Mutating a nanobody against the probable chemoreceptor glutamine deamidase CheD

The target was the probable chemoreceptor glutamine deamidase CheD from Bacillaceae, possibly a single domain of it: MIQTKPIAHRVGIAEVVFSAGEEQLKATGLGSCVAVVLFDESVSVAGMGHVMLPSSSIDQSKVPAKPGKFADTAVPYLCKKLQQQGAKHLKAKIAGGAQMFQFSNSNGQLNIGPRNVEAIKEQLKHCNIPLLNEHVGGHQGRTVVFTPKNSVFTIKLFQKGTFDI

The starting nanobody (both chains are numbered sequentially) was: EVQLVESGGGLVQPGGSLRLSCVGSGRTSSILSVGWYRQAPGQEPEFLARIIGVGITVYADSVKGRFTISRDLAKSTVYLQMDYLKPEDTAVYYCNAVLRRGGDDAWGQGTQVTVSS

Co-folded model of the target and the binder:
């Protein structure tokens, strides 16, 4: 059998992308954004959202936002779409949510990274989805790759190294 | 976009077999999975089977062992082989495609299966 490099599907900012088997999900340039992955090990199916903001409550646009833009829309969307495929036992892994600017001012709105992480965790609780692993916070960007077949979430820290969770 | 067309339905006696086909056209490379559902009059739609990616399959307990989902990637076609059919299998059968990048699913128009003496 000739080994080929697995296909990796890019998950852009605010996007949600699904995959199965050996076809990977990849998000690059995660600063304050969080990659949230929902998956079912038994059917080797997954979805990844590249979440920008914690809450859709500030969005008054009549044009629908991309499904991954807000934590409170991305997680339920991922859950619904995966369950429709027969994924009965969803689990989660997350990465990102760095604090890219170290401000000491009183404006907490500049702490988007930690707020995204907390909003995603709240949504996972609402969907009754266990969070198995996380690599969040800090001050460095991340590139992440998730493989549905073995549920491995590979995280590359900018200029620091690569780990699996 | 993705279009789906079902075929292969019809009238069959109890104990008989049918093979349904779901032919995809358009941007079929965007399809993550294809599934089959059925709906009898006055009933909620029922999930039957789904094939995900190149060959991961999921079956509803009600049809496991009697129905088999398979695919021919070259023909962009997914099949539902239905064996040992019973009158309670009478319904309209629909195929459904879930897309890799989200959005609305694709649905076929349905094909009638009637199991009767």

All structures and outcomes here come from computed predictions, and no affinity was measured.

1. Arg100Asn + Gly102Leu, in CDR3 of the starting nanobody, left predicted affinity about the same. Asn100 kept the backbone pairing with target Phe18 but gave up arginine's hydrogen bond to His9 and salt bridge to Glu23. Leu102 packed against target Pro67 and Tyr77 and paired its backbone with Val16, while binder Asp105 lost its salt bridge to Lys81. Gains and losses may have cancelled, and the starting nanobody remained the current lead.

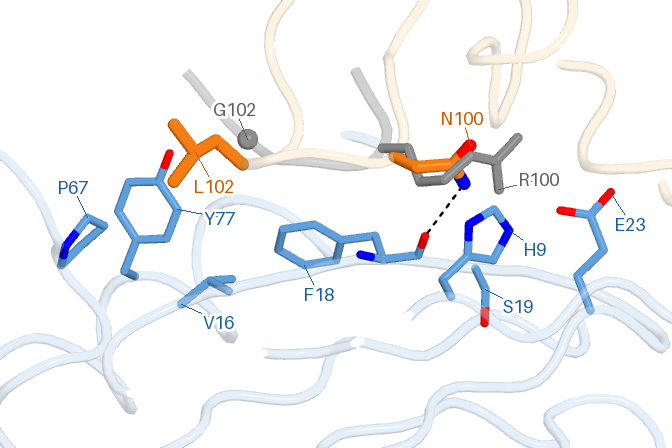
Arg100Asn + Gly102Leu near target His9, Val16, Phe18, Glu23, Pro67 and Tyr77, with old side chains in gray, new ones in orange and target residues in blue. Only one of the repeated predictions is pictured each time, with dashes for its possible hydrogen bonds; the text goes by what most predictions agree on, which may be fewer bonds.

2. Ser33Ala + Arg101Lys lowered predicted affinity. In CDR1, alanine lacked the hydroxyl for Ser33's hydrogen bond to target Gln85. In CDR3, Arg101 had bonded to the backbone of target Arg10, formed a salt bridge with Glu15 and rested on Val17, whereas lysine only grazed that area. Positive charge alone evidently did not reproduce the contacts of arginine's broad guanidinium group, although either mutation could have caused the decline.

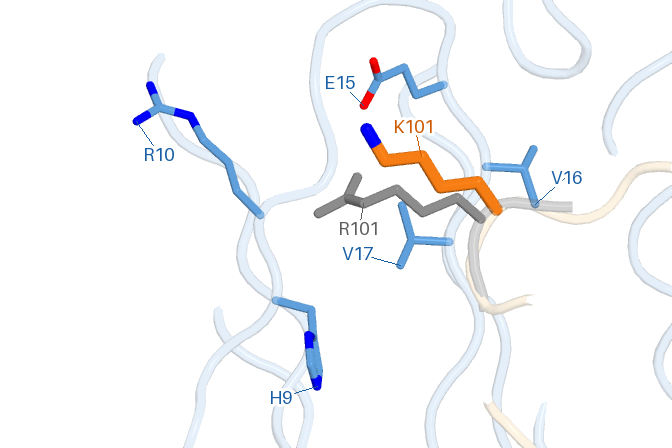
Arg101Lys with target His9, Arg10, Glu15, Val16 and Val17.

3. With Ile52Tyr + Gly55Ser in CDR2, predicted affinity was higher. Ile52 had scarcely reached the target, but tyrosine packed against Ala20 and Val45 and hydrogen-bonded to Gln85, which lost its bond to binder Ser33. Binder Phe47 also settled against Gln85 and Gly86, and Ile56 against Ala20. Position 55 made no lasting contact either way, so tyrosine was the likelier contributor, though it was not tested alone. This design became the current lead.

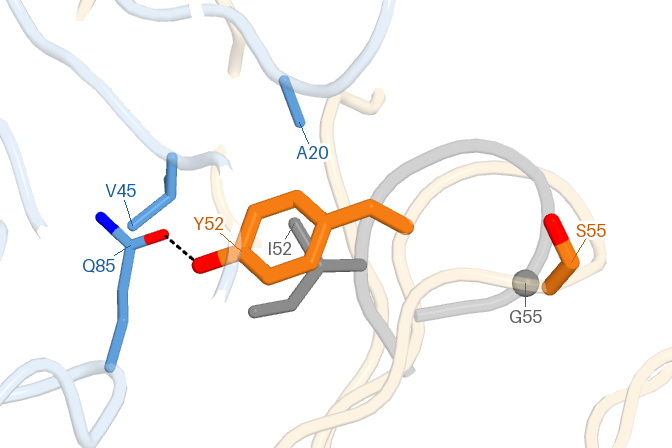
Ile52Tyr + Gly55Ser with target Ala20, Val45 and Gln85.

4. Leu32Ile + Arg100Gln gave lower predicted affinity than the new lead. In CDR1, isoleucine lay against target Phe18 and Ser19 as leucine had. Gln100 preserved the bonds to target His9 and Phe18 and added packing on Val17, but a neutral amide could not form the salt bridge to Glu23. That loss was a plausible cause, though an effect of isoleucine's different branching could not be excluded.

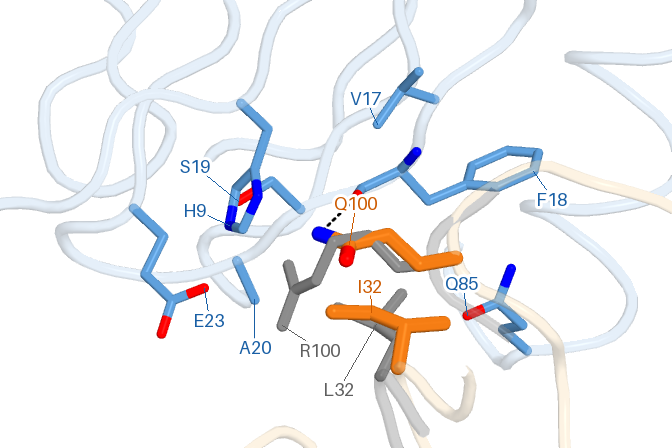
Leu32Ile + Arg100Gln with target His9, Val17, Phe18, Ser19 and Glu23.

5. Predicted affinity fell with Arg100Lys + Asp105Ser in CDR3. Lysine retained the salt bridge to target Glu23 but not the hydrogen bond to His9, and the short, uncharged Ser105 lost aspartate's pairing with Lys81 on the target helix. New backbone bonds from binder Gly102 to target Val16 and Tyr77 apparently did not compensate. The costs of the two mutations could not be separated.

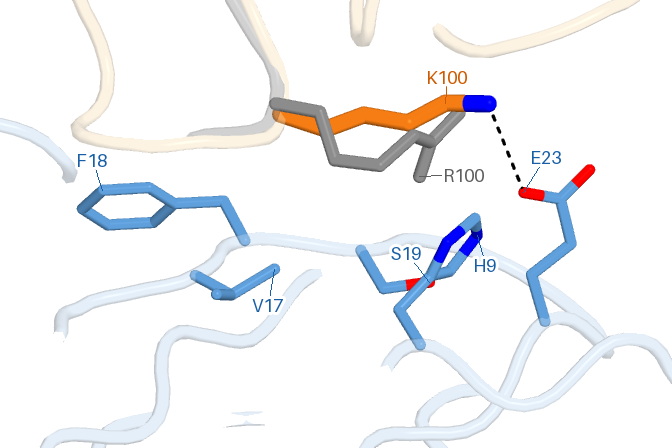
Arg100Lys with target His9, Val17, Phe18, Ser19 and Glu23.

6. The single CDR2 mutation Val58Lys resulted in lower predicted affinity. Valine had packed against the target's loop residues Val43 and Gly86. Lysine hydrogen-bonded to the Gly86 backbone but left Val43, and binder Phe47 came away from Gln85 and Gly86. A compact nonpolar side chain seemed to suit this spot better than a long charged one, even one that offered a new hydrogen bond.

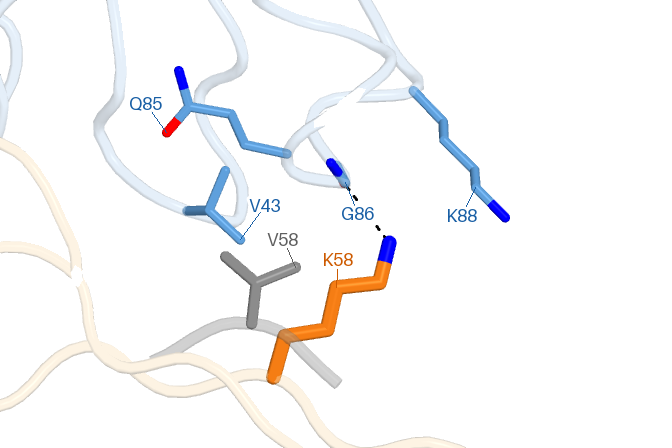
Val58Lys with target Val43, Gln85, Gly86 and Lys88.

7. Tyr52Leu in CDR2 reduced predicted affinity. Leucine packed against target Val45 and Gln85, but it missed Ala20 and had no hydroxyl to bond with Gln85. The binder's framework also lost contacts, from Tyr37 to the backbone of target Gln84 and from Phe47 to Gln85 and Gly86. Because Ser55 was still present, this comparison showed that tyrosine itself mattered, probably through both its reach and its polar tip.

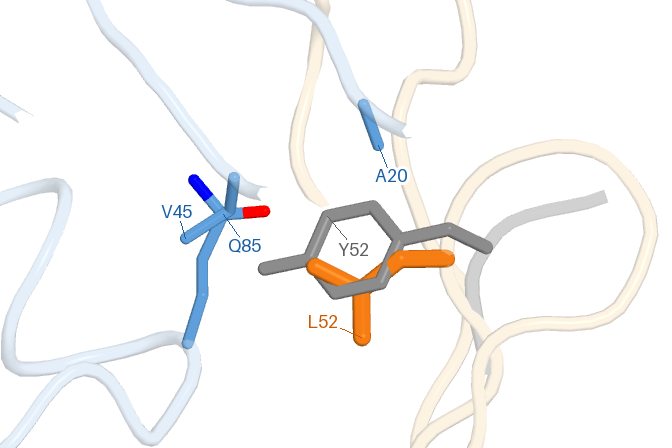
Tyr52Leu with target Ala20, Val45 and Gln85.

8. For Ile56Asn, also in CDR2, predicted affinity was much lower. Isoleucine's packing against target Ala20 was replaced by a hydrogen bond from asparagine to the Val43 backbone. An amide sheds bound water to enter an interface, so a new bond may yield little net benefit. The size of the decline suggested that nonpolar cover over Ala20 was worth considerably more.

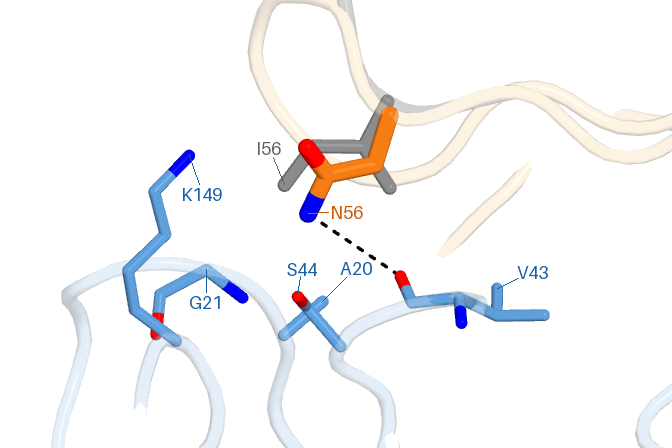
Ile56Asn with target Ala20, Gly21, Val43, Ser44 and Lys149.

9. Leu32Asn + Tyr52Gln, in CDR1 and CDR2, lowered predicted affinity sharply. Asn32 stayed against target Phe18 and gained a hydrogen bond to Gln85, but no longer packed on Ser19. Gln52 kept only the contact with Ala20, abandoning Val45 and Gln85. Replacing both a leucine and an aromatic ring with amides probably stripped too much hydrophobic surface from this patch, though each mutation's share was unknown.

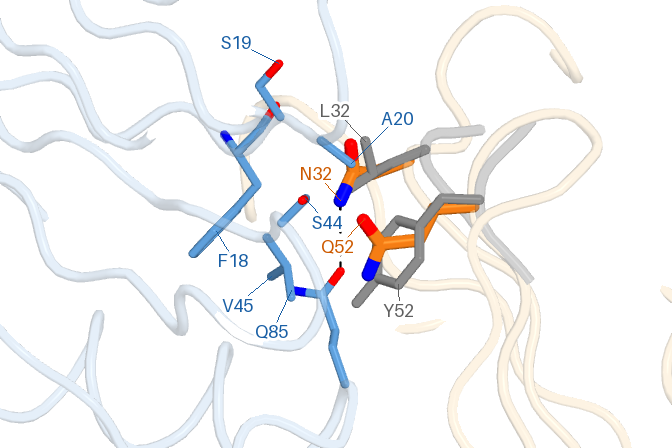
Leu32Asn + Tyr52Gln with target Phe18, Ser19, Ala20, Val45 and Gln85.

10. Gly103Tyr in CDR3 had lower predicted affinity than the current lead. The glycine backbone had hydrogen-bonded to Tyr77 and Lys81 on the target helix, whereas tyrosine merely brushed them. Having no side chain, glycine can approach a surface closely and adopt backbone angles that other residues resist, and either property may have been needed here.

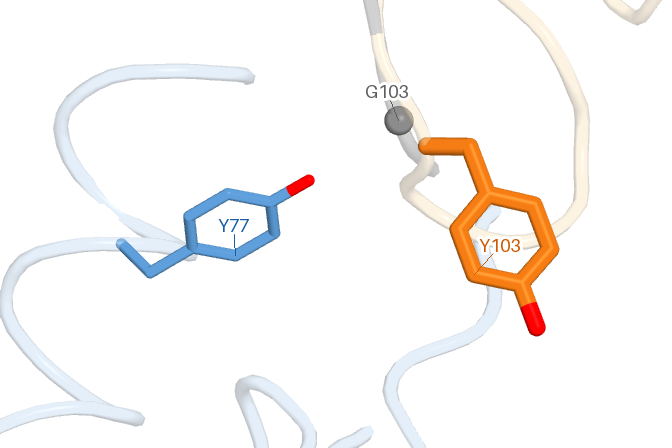
Gly103Tyr with target Tyr77.

11. Predicted affinity was essentially unchanged by Val54Ser in CDR2. Neither residue held a steady contact with the target, which probably explained why a polar side chain could replace a nonpolar one. Binder Arg100 gained packing on target Val17 without evident benefit, and the mutation was not carried forward.

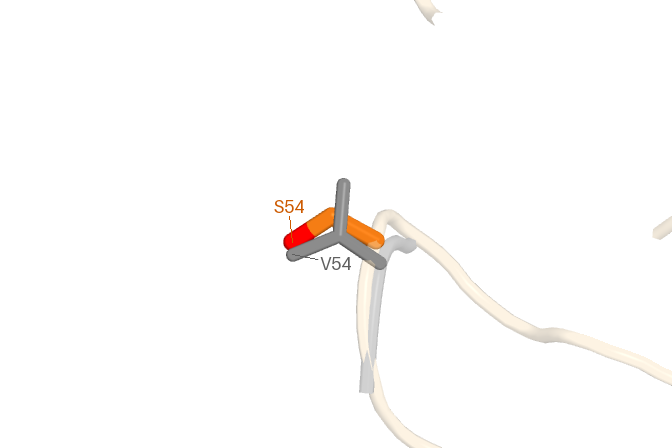
Val54Ser, with no target residue near enough to be drawn.

12. Tyr52Asp + Arg100Ile produced a much lower predicted affinity. The short, charged Asp52 hardly reached the target, losing tyrosine's packing on Ala20 and Val45 and its bond to Gln85. Ile100 kept the backbone pairing with target Phe18 and still lay against His9, but could form neither the hydrogen bond to His9 nor the salt bridge to Glu23. Binder Phe47 and Ile56 also lost packing, so the damage probably spanned both the CDR2 and CDR3 sides of the interface.

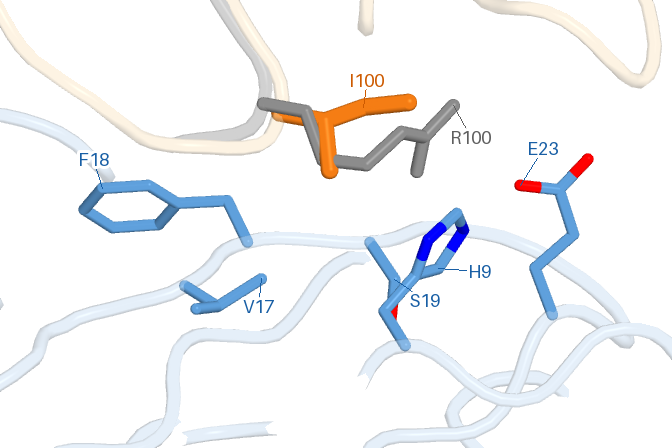
Arg100Ile with target His9, Val17, Phe18, Ser19 and Glu23.

13. With Gly103Ser + Asp105Pro in CDR3, predicted affinity dropped steeply. Even the small Ser103 failed to keep glycine's backbone bonds to target Tyr77 and Lys81, and Pro105 removed the salt bridge to Lys81. Proline may also have constrained the loop. The pair appeared to release CDR3 from the target helix, although neither mutation was tested alone.

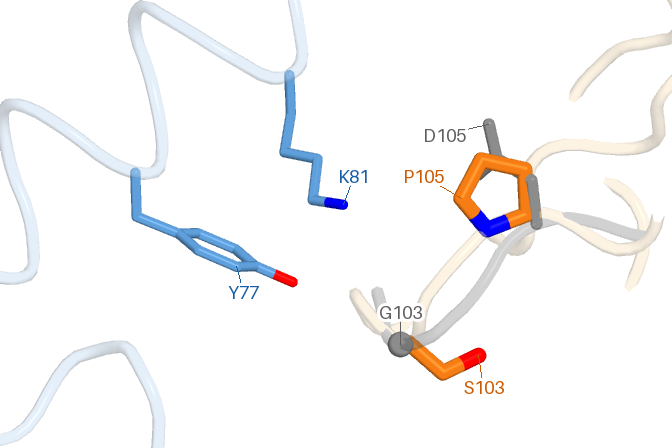
Gly103Ser + Asp105Pro with target Tyr77 and Lys81.

14. Leu99Arg in CDR3 raised predicted affinity. Both leucine and arginine made only glancing contact with target Phe18. Neighboring binder Arg100 gained packing on target Val17, but that had also happened in design 11 without benefit, so the contacts did not explain the improvement. This design became the current lead, retaining Tyr52 and Ser55.

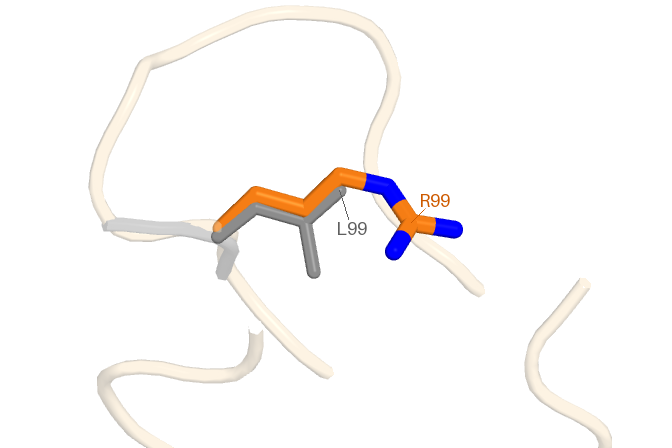
Leu99Arg, with no target residue close enough to be shown.

15. Ser33Pro + Val58Lys, in CDR1 and CDR2, left predicted affinity far below that of the new lead. Ser33 had only skimmed target Gln85, and proline packed against Val45, while binder Ile31 gained contacts with Ala20 and Glu23. However, Lys58 lost valine's packing on target Val43 and Gly86, and binder Tyr37 and Phe47 lost their hold on the stretch from Gln84 to Gly86. Lysine had already been unfavorable alone, and proline may have added to the cost by reshaping CDR1.

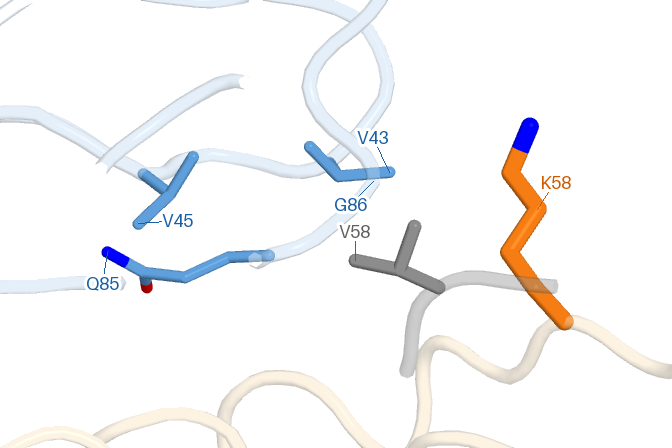
Val58Lys with target Val43, Val45, Gln85 and Gly86.

16. Predicted affinity was lower for Arg100Met in CDR3. Methionine preserved the packing on target His9 and Val17 and the backbone pairing with Phe18. It lost the side-chain hydrogen bonds to His9, Ser19 and the Phe18 backbone, along with the salt bridge to Glu23. This isolated change suggested that arginine's charged, hydrogen-bonding tip contributed something that a long nonpolar chain could not.

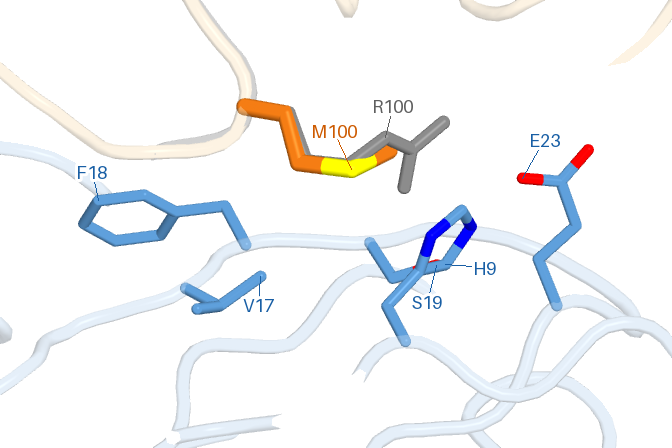
Arg100Met with target His9, Val17, Phe18, Ser19 and Glu23.

The best design overall was design 14, which carried Ile52Tyr + Gly55Ser + Leu99Arg and had much higher predicted affinity than the starting nanobody. Its interface was modelled with confidence, and its sequence was: EVQLVESGGGLVQPGGSLRLSCVGSGRTSSILSVGWYRQAPGQEPEFLARIYGVSITVYADSVKGRFTISRDLAKSTVYLQMDYLKPEDTAVYYCNAVRRRGGDDAWGQGTQVTVSS

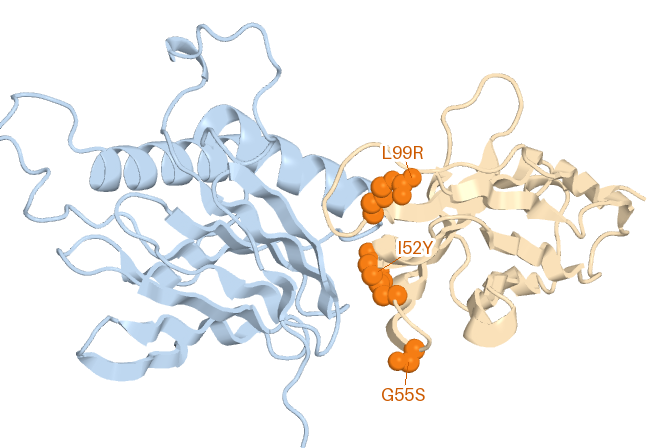
The final complex, with the target in pale blue, the binder in pale orange and side chains that differ from the start as orange spheres.

Against the target's strands, the predictions favored arginine at binder position 100, engaging His9, Phe18, Ser19 and Glu23. No replacement improved on it, although asparagine was tolerated alongside Leu102. Binder Arg101 served target Arg10 and Glu15, while Gly103 and Asp105 held the helix at Tyr77 and Lys81. The evidence for Arg101 and Asp105 came only from paired mutations. Arginine was also preferred to leucine at binder position 99, for reasons the contacts did not reveal.

Around target Ala20, Val43, Val45 and Gln85, the predictions favored tyrosine at binder position 52, for its ring and hydroxyl, and nonpolar side chains at 56 and 58. Binder Leu32 covered target Phe18 and Ser19. Framework residues Tyr37, Phe47 and Arg50 supported the stretch from target Gln84 to Gly86, and Asp61 paired with Lys88, though none was mutated. The predictions argued against shortening binder Tyr52, adding a side chain at Gly103, removing the charges that faced the target, or trading nonpolar CDR2 packing for an isolated hydrogen bond.